# Side-chain swaps in a minibinder against a probable 2-phosphosulfolactate phosphatase

The target was a probable 2-phosphosulfolactate phosphatase from Caldicellulosiruptor.

Target sequence: MKIITFSHYKEVTDDVLKDSYAVVIDLLRATSTMIWAISNGAKGIIPVEDISEARLLKRLDESVLLGGERGGLKIEGFDLDNSPLSYKKEAIFGKTVVMTTTNGTRALKKASCAKRIFLGSFINAKKTAEYIMKETLHYNIDTISIVCAGTEEKFTLEDILCAGYFVDLFIENFPDVFLDDLSLASHVLYKKFENDPHEILKYSYHYNHLKKLGFEADLEFCLRKDFVDCVCEFRNLVVEKV

Starting binder: DTGNARFELQIFAQVYDKFRIQANDKDKEEVIEMLEEFVEKIKDKKDKEEVKKAADEFFEEIEEKIIKKKKE

In silico complex, binder last:
């Protein structure tokens, strides 16, 4: 088994990705929010890059909900922002949600050449890793790619910490795992801060941006481990429960 | 079931993605108008094969009007 981590969606190389199962991470907040929405009974999430695409999809099917953010805040005229706390069962059960973010949406689409694409977050990481390990053994897949979305043109500490947690889960079950340099570095960073990720994340640009906007509750929510019993896959441009 | 609305959404998203890669800023207004017309064409269709056929015809129209224009 080989694990390869990309620090930003723009760093992805198709040659590696095409033969792997991918885990896409946008911890604060896109993949955490999408996983939570699916776990609460959203029928599917359609991630889109452009606000105009979202509005055209709503025009095509008026029953969809529009969700997402620009600058961390709800888009004017949308039903939902990008806070996982807004994706309560009462709001989204049985609905398709069209979501637009920046890096998270682009990371999912950039991973499209992978054999299978899973959404990664702390909230369901153990269930996701267990499913991936089972499927890679069954189908003789020898590579797992971890794709961190980053923010703007830079990687984020929070995505790297979450990647490190996935590495920790994988190495417990694969005795002869090859780790590339970033997978190894991510694992070391995770192990140092696994009991209090706020200790390092207080220096994260994007963490502090969300904190300044008043999303402290979202930070706590997204950093909580393994309370969601749901695995999410991105297939045919839709996020769904496995 | 509501699966009909879902395949239309998926086909539209595929169409949009292909076109977004090929369009530049100068073509954006024309692209939006063509996509709006495509939405109206498929909005009430319930047959998957009719939607796919409409999408194929739309791709041909895009190639004629936008992609060919860029090469000239």
């Amino acid at each position: 088994m080989k694990i390869i981590t990309f620090s930003h969606y723009k760093e992805v190389t198709d040659d590696v990705l095409k033969d792997s199962y991918a885990v896409v991470i946008d911890l604060l907040r896109a993949t955490s929010t999408m996983i939570w929405a699916i776990s609460n009974g959203a029928k599917g999430i359609i991630p889109v890059e452009d606000i105009s695409e979202a509005r055209l999809l709503k025009r095509l099917d008026e029953s969809v909900l529009l969700g997402g953010e620009r600058g961390g805040l709800k888009i004017e005229g949308f039903d939902l922002d990008n806070s996982p706390l807004s994706y309560k069962k009462e709001a989204i059960f049985g609905k398709t949600v069209v979501m637009t973010t920046t890096n998270g949406t682009r990371a999912l689409k950039k991973a499209s050449c992978a054999k299978r694409i899973f959404l990664g977050s702390f909230i369901n990481a153990k269930k996701t890793a267990e499913y991936i390990m089972k499927e890679t053994l069954h189908y003789n897949i020898d590579t797992i790619s971890i794709v961190c979305a980053g923010t703007e043109e830079k990687f984020t500490l929070e995505d790297i910490l979450c990647a490190g947690y996935f590495v920790d889960l994988f190495i417990e079950n694969f005795p002869d795992v090859f780790l590339d340099d970033l997978s190894l570095a991510s694992h070391v960073l995770y192990k140092k801060f696994e009991n209090d990720p706020h200790e390092i994340l207080k220096y994260s640009y994007h963490y502090n941006h969300l904190k300044k906007l008043g999303f402290e509750a979202d930070l706590e929510f997204c950093l909580r481990k393994d309370f969601v019993d749901c695995v999410c896959e991105f297939r045919n441009l839709v996020v769904e429960k496995v | 079931d509501t699966g009909n609305a879902r395949f239309e959404l998926q086909i539209f998203a595929q169409v949009y993605d292909k076109f977004r890669i090929q369009a530049n800023d100068k073509d954006k207004e024309e692209v939006i108008e063509m996509l709006e017309e495509f939405v109206e064409k498929i909005k009430d269709k319930k047959d998957k094969e009719e939607v796919k056929k409409a999408a194929d015809e739309f791709f041909e129209e895009i190639e004629e009007k936008i992609i060919k224009k860029k090469k000239e």

Every structure and outcome described here was computed, and none was measured at the bench.

## Step 1: K43Y

K43Y, in the binder's second helix, ranked far lower than the starting design, which remained the reference. The lysine had rested against target L60, presumably through the hydrocarbon part of its side chain. With tyrosine, the binder could not be placed reliably on the target. A rigid ring may have fitted worse than a flexible chain, but there were no trustworthy new contacts to check this against.

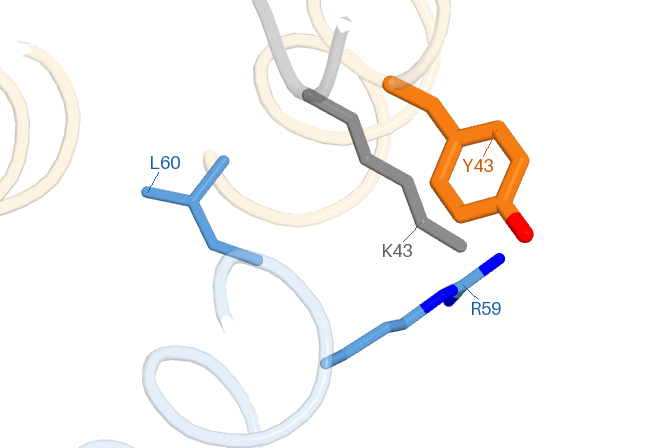
Binder K43Y beside target R59 and L60, with the old side chain in gray, the new one in orange and target residues in blue. Dashes in these pictures mark polar contacts in a single prediction; only those that persist from model to model count as bonds in the text.

## Step 2: Q14R

Q14R, in helix 1, was predicted to impair binding severely and was dropped. The glutamine had lain against L237 in a target loop. Arginine added length and a positive charge, and the model no longer settled on a credible complex. The original contact did little to explain so large an effect.

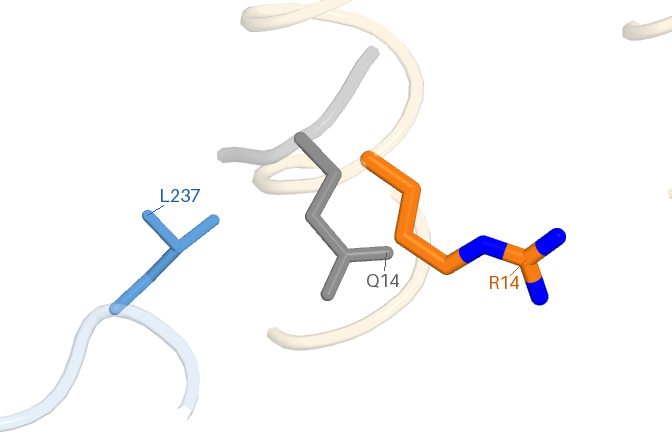
Binder Q14R next to target L237.

## Step 3: I42T

The helix 2 swap I42T gave a much poorer predicted binder, so the reference stood. Isoleucine had made a hydrophobic contact with target L60, whereas the threonine variant had no dependable binding mode. Threonine is similarly branched but smaller and polar, so it probably covered that leucine less well.

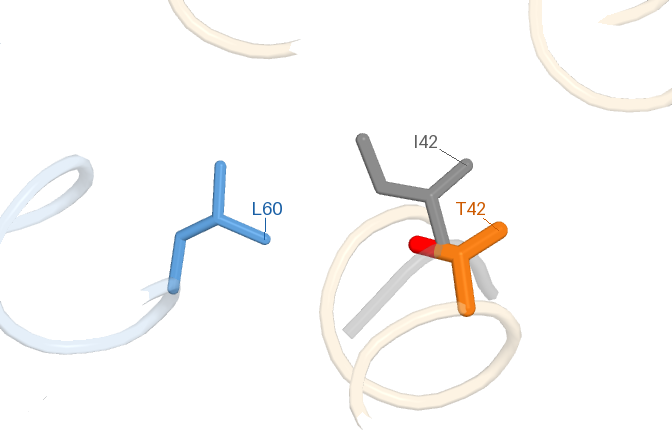
Binder I42T near target L60, with the variant superimposed on the earlier design's pose.

## Step 4: L35I

L35I, also in helix 2, was strongly disfavored by the calculation and was discarded. The leucine had only grazed target L56, yet its isomer left the binder's placement uncertain. Isoleucine branches closer to the backbone and may have disturbed the binder's own helical packing, although the contacts could not establish that.

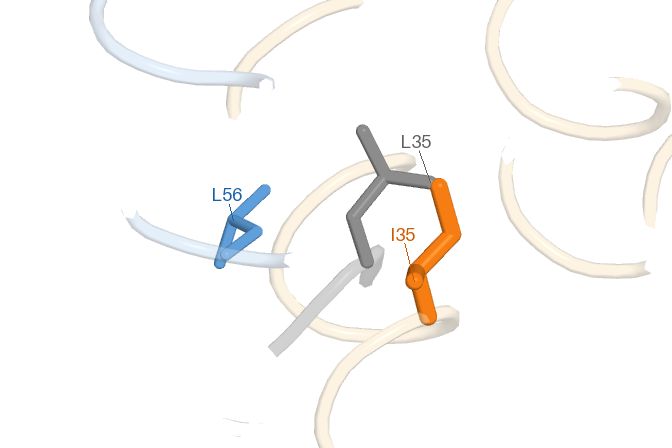
Binder L35I alongside target L56.

## Step 5: F12N and E36K

Together, F12N and E36K were expected to reduce affinity sharply, and neither was kept. F12, in helix 1, had covered L56, L57 and L60 on a target helix, while E36, in helix 2, had brushed target L56 and R59. No convincing complex emerged for the variant. Asparagine would be a poor match for a leucine patch, and lysine could repel R59, so either swap might have been responsible.

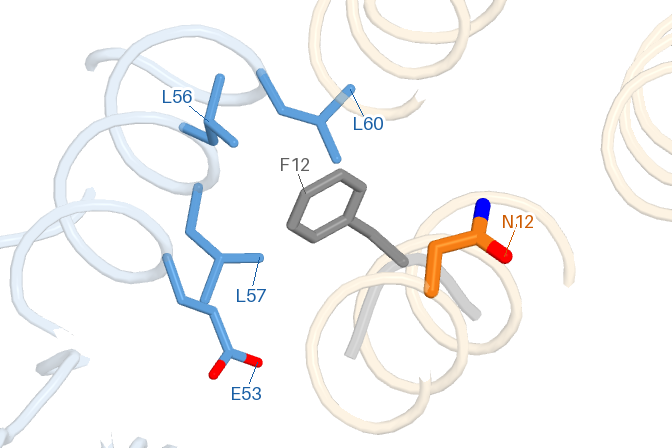
Binder F12N among target E53, L56, L57 and L60, with the variant overlaid on the earlier design's pose.

## Step 6: A5K and F58V

The combination of A5K and F58V ranked far higher and became the reference. In helix 1, A5 had scarcely reached target D61. The longer lysine lay against that aspartate and donated a hydrogen bond to the backbone of target L60, a sensible arrangement for a positive side chain near an acidic residue at a helix end.

Nearby, binder R6 gained a hydrogen bond to the backbone of target K43 and contact with target V238, and binder E8 settled against target L60. Position 58, in helix 3, had no lasting contact with the target before or after. The lysine offered the more visible explanation, but the swaps were not tested separately.

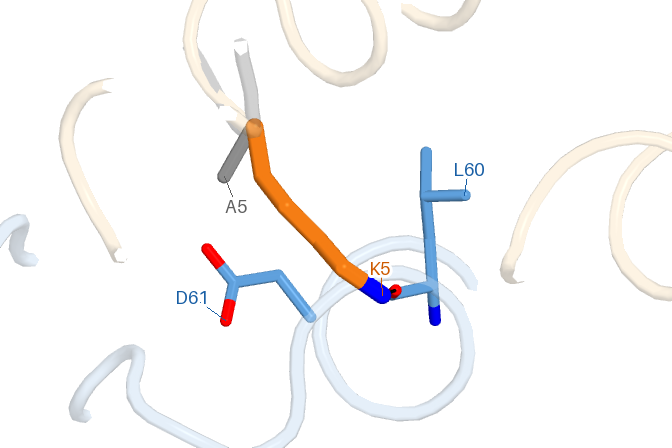
Binder A5K with target L60 and D61.

## Step 7: R6L, E8F, A13T and E36D

R6L, E8F, A13T and E36D jointly made a far poorer predicted binder, leaving the reference unchanged. Leucine at position 6 still touched target V238 but could not reproduce the arginine's salt bridge to target E240 or its hydrogen bond to the target's K43 backbone. F8, despite its size, made less contact with target L60 than the glutamate had.

T13 sat more firmly against target L237 than the alanine. D36 preserved the salt bridge that E36 made to target R59 in this reference, but no longer reached target L56. Elsewhere, binder L9 lost target V64, and binder F12 and K43 lost target L60. Both missing polar bonds and looser hydrophobic packing plausibly contributed.

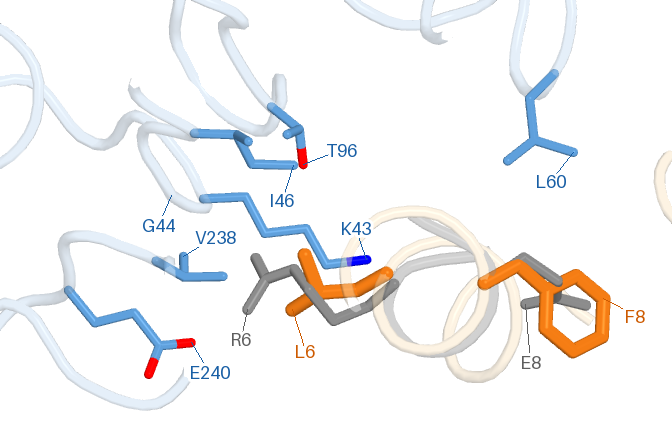
Binder R6L and E8F with surrounding target residues, including K43, L60, V238 and E240.

## Step 8: I62F

I62F was predicted to improve binding and was carried into the new reference. Neither side chain at this helix 3 position engaged the target consistently. Binder R20 actually stopped packing against target D50, as did binder E36 against target L56, so the contacts did not account for the gain. An indirect effect through the binder's fold was one possibility.

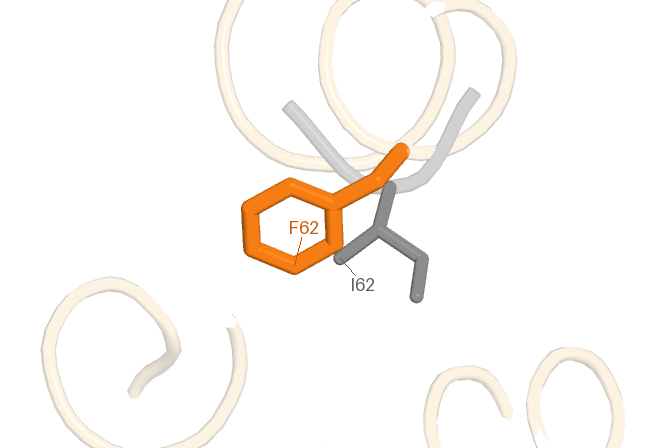
Binder I62F, with no target residue near enough to show.

## Step 9: E8N, Q10L, A13V and E50A

The calculation favored the set E8N, Q10L, A13V and E50A, which became the reference. Q10 had hydrogen-bonded to the backbone of target N236 and touched target V238. Leucine gave up that bond but spread across target I46, L237 and V238. One helical turn along, V13 retained the alanine's contact with target L237 and also reached target L57.

N8 only skimmed target L60, where E8 had packed, and binder K5 lost its hydrogen bond to that residue's backbone. Binder position 50 stayed out of the interface. Broader hydrophobic coverage seemed to outweigh the lost hydrogen bonds, although no single swap could be credited.

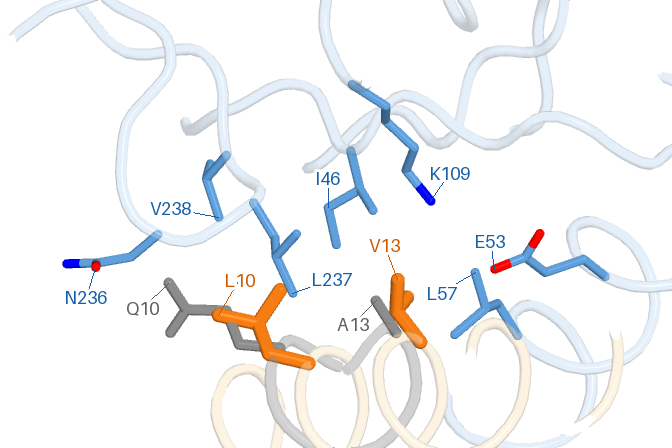
Binder Q10L and A13V amid target residues including I46, L57, N236, L237 and V238.

## Step 10: Y16L and E61D

Y16L paired with E61D ranked far lower and was not retained. In helix 1, Y16 had hydrogen-bonded to target D50 and S52 while lying against D50 and E53. Leucine, which has no hydroxyl, kept only the E53 contact. Binder position 61, in helix 3, made no persistent target contact in either form.

Other contacts shifted too: binder K28 gained a salt bridge to target D50, and target I46 met binder V13 instead of L10. The tyrosine's lost hydrogen bonds were the likeliest cause, though this pair alone could not show it.

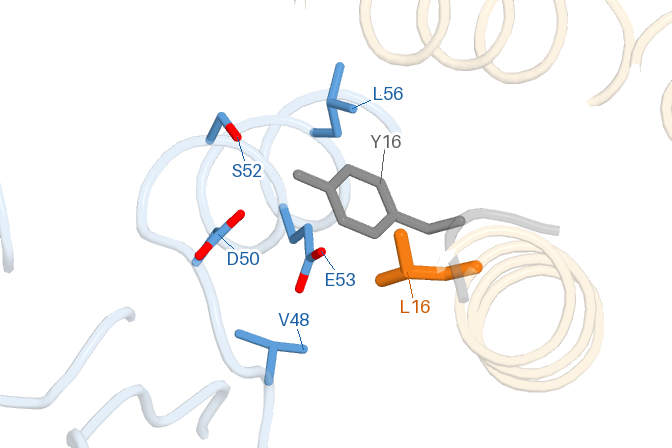
Binder Y16L facing target V48, D50, S52, E53 and L56.

## Step 11: I11A and N24S

With I11A and N24S, predicted binding was essentially unchanged, and the reference was kept. Neither position 11 in helix 1 nor position 24 in a loop held on to the target before or after, which fitted their tolerance of smaller side chains.

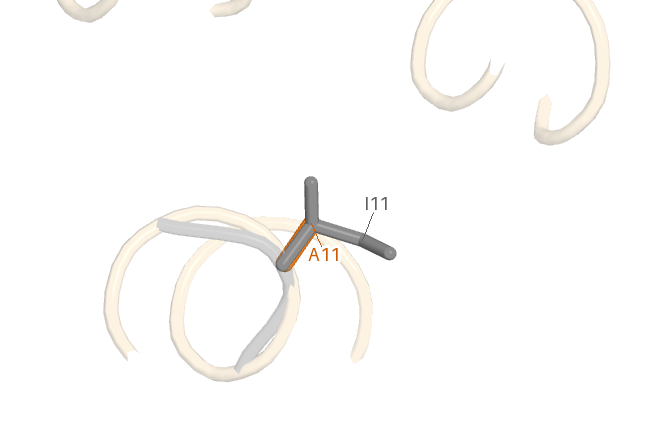
Binder I11A, with no target residue within drawing range.

## Step 12: L9M

L9M ranked about level with the reference and was not adopted. The leucine, in helix 1, had nestled among target I46, L57, L60 and D61. Methionine kept those neighbors and added target V64. This mostly hydrophobic site apparently accepted either nonpolar chain without rewarding the extra reach.

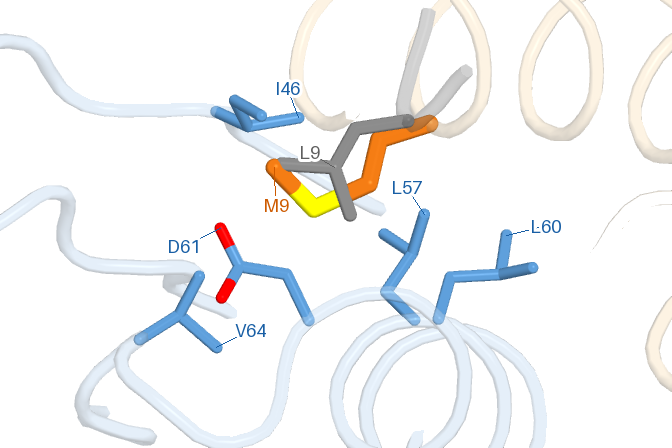
Binder L9M surrounded by target I46, L57, L60, D61 and V64.

## Step 13: Q14R

Q14R, now made in the current reference, was neither favored nor disfavored and was left out. Arginine leaned on target L237 just as glutamine did. The large drop in step 2 therefore depended on the surrounding sequence. Perhaps the intervening swaps had made the modelled complex harder to unsettle.

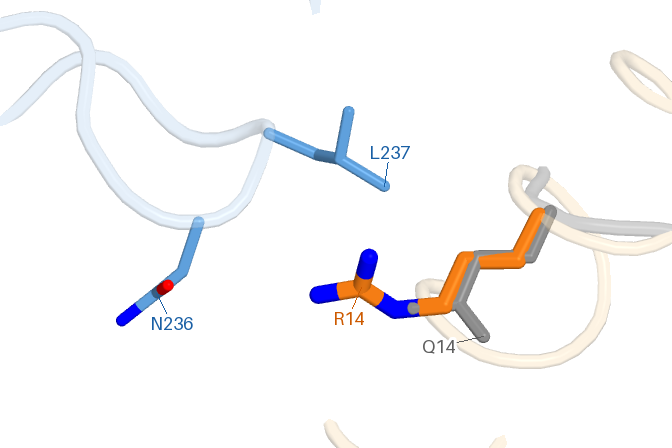
Binder Q14R beside target N236 and L237.

## Step 14: L9H, Y16H, V39M and E40Y

Combining L9H, Y16H, V39M and E40Y was expected to reduce affinity greatly, so the reference stayed. The variant's position on the target was unresolved, leaving only the old contacts to reason from.

L9H put a polar ring where leucine had met target I46, L57 and L60, and Y16H removed the hydroxyl near target D50 and S52. V39M lengthened a side chain already touching target L56, R59 and L60, while E40Y removed a charge that had paired with target R59. Any of these could have contributed.

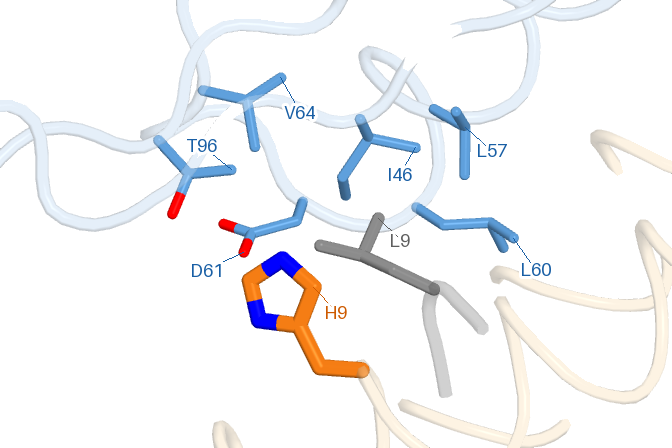
Binder L9H with target I46, L57, L60, D61, V64 and T96.

## Step 15: Y16L

On its own, Y16L was predicted to impair binding severely and was rejected. As in step 10, leucine touched target E53 but lost the hydrogen bonds to target D50 and S52, along with the packing against D50. Binder L10 lost target I46 and binder Q14 lost target L237, and new contacts such as binder L35 with target L56 did not compensate. Y16L was thus sufficient for a large drop without E61D, probably because this polar patch suited tyrosine's reach and hydroxyl.

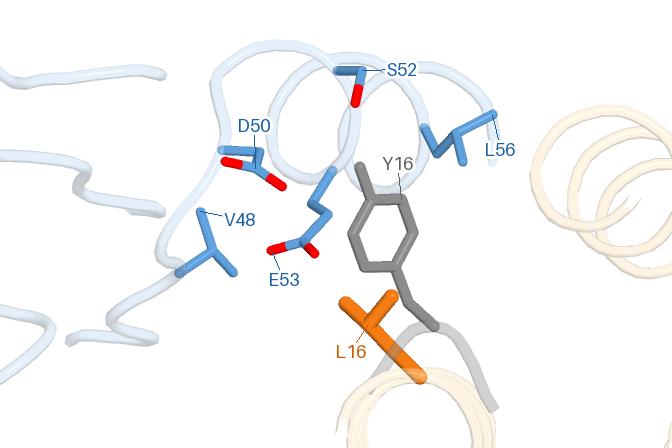
Binder Y16L near target V48, D50, S52, E53 and L56.

## The final design and what the predictions favored

The best design was the reference from step 9, carrying A5K, E8N, Q10L, A13V, E50A, F58V and I62F. It ranked far higher than the start, and its interface was modelled with confidence.

Final binder: DTGNKRFNLLIFVQVYDKFRIQANDKDKEEVIEMLEEFVEKIKDKKDKEAVKKAADEVFEEFEEKIIKKKKE

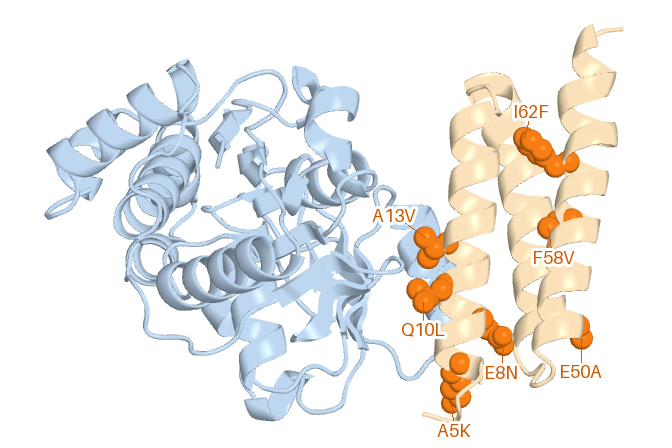
The final complex, with the target in pale blue, the binder in pale orange and side chains that differ from the start as orange spheres.

The predictions favored a hydrophobic center on helix 1, with binder L9, L10, F12 and V13 covering target I46, L56, L57, L60, L237 and V238. Methionine served about equally at position 9. From helix 2, nonpolar V39 and I42 added cover around target L60.

Around that center, they favored matched polar groups. The clearest case was binder Y16, hydrogen-bonded to target D50 and S52. The best design also placed binder K5, R6 and R20 against the target's acidic D61, E240 and E49, respectively, with binder D17 pairing with target K109 and binder E36 and E40 with target R59. None of those charges was tested in isolation.

The calculations argued against leucine at binder position 16 and, in the starting sequence, against I42T, K43Y and L35I. Arginine at position 14 was neutral at best. Combinations that put polar residues at position 9 or 12, or removed R6, were also disfavored. Finally, I62F showed that a swap with no lasting target contact could still enhance predicted affinity.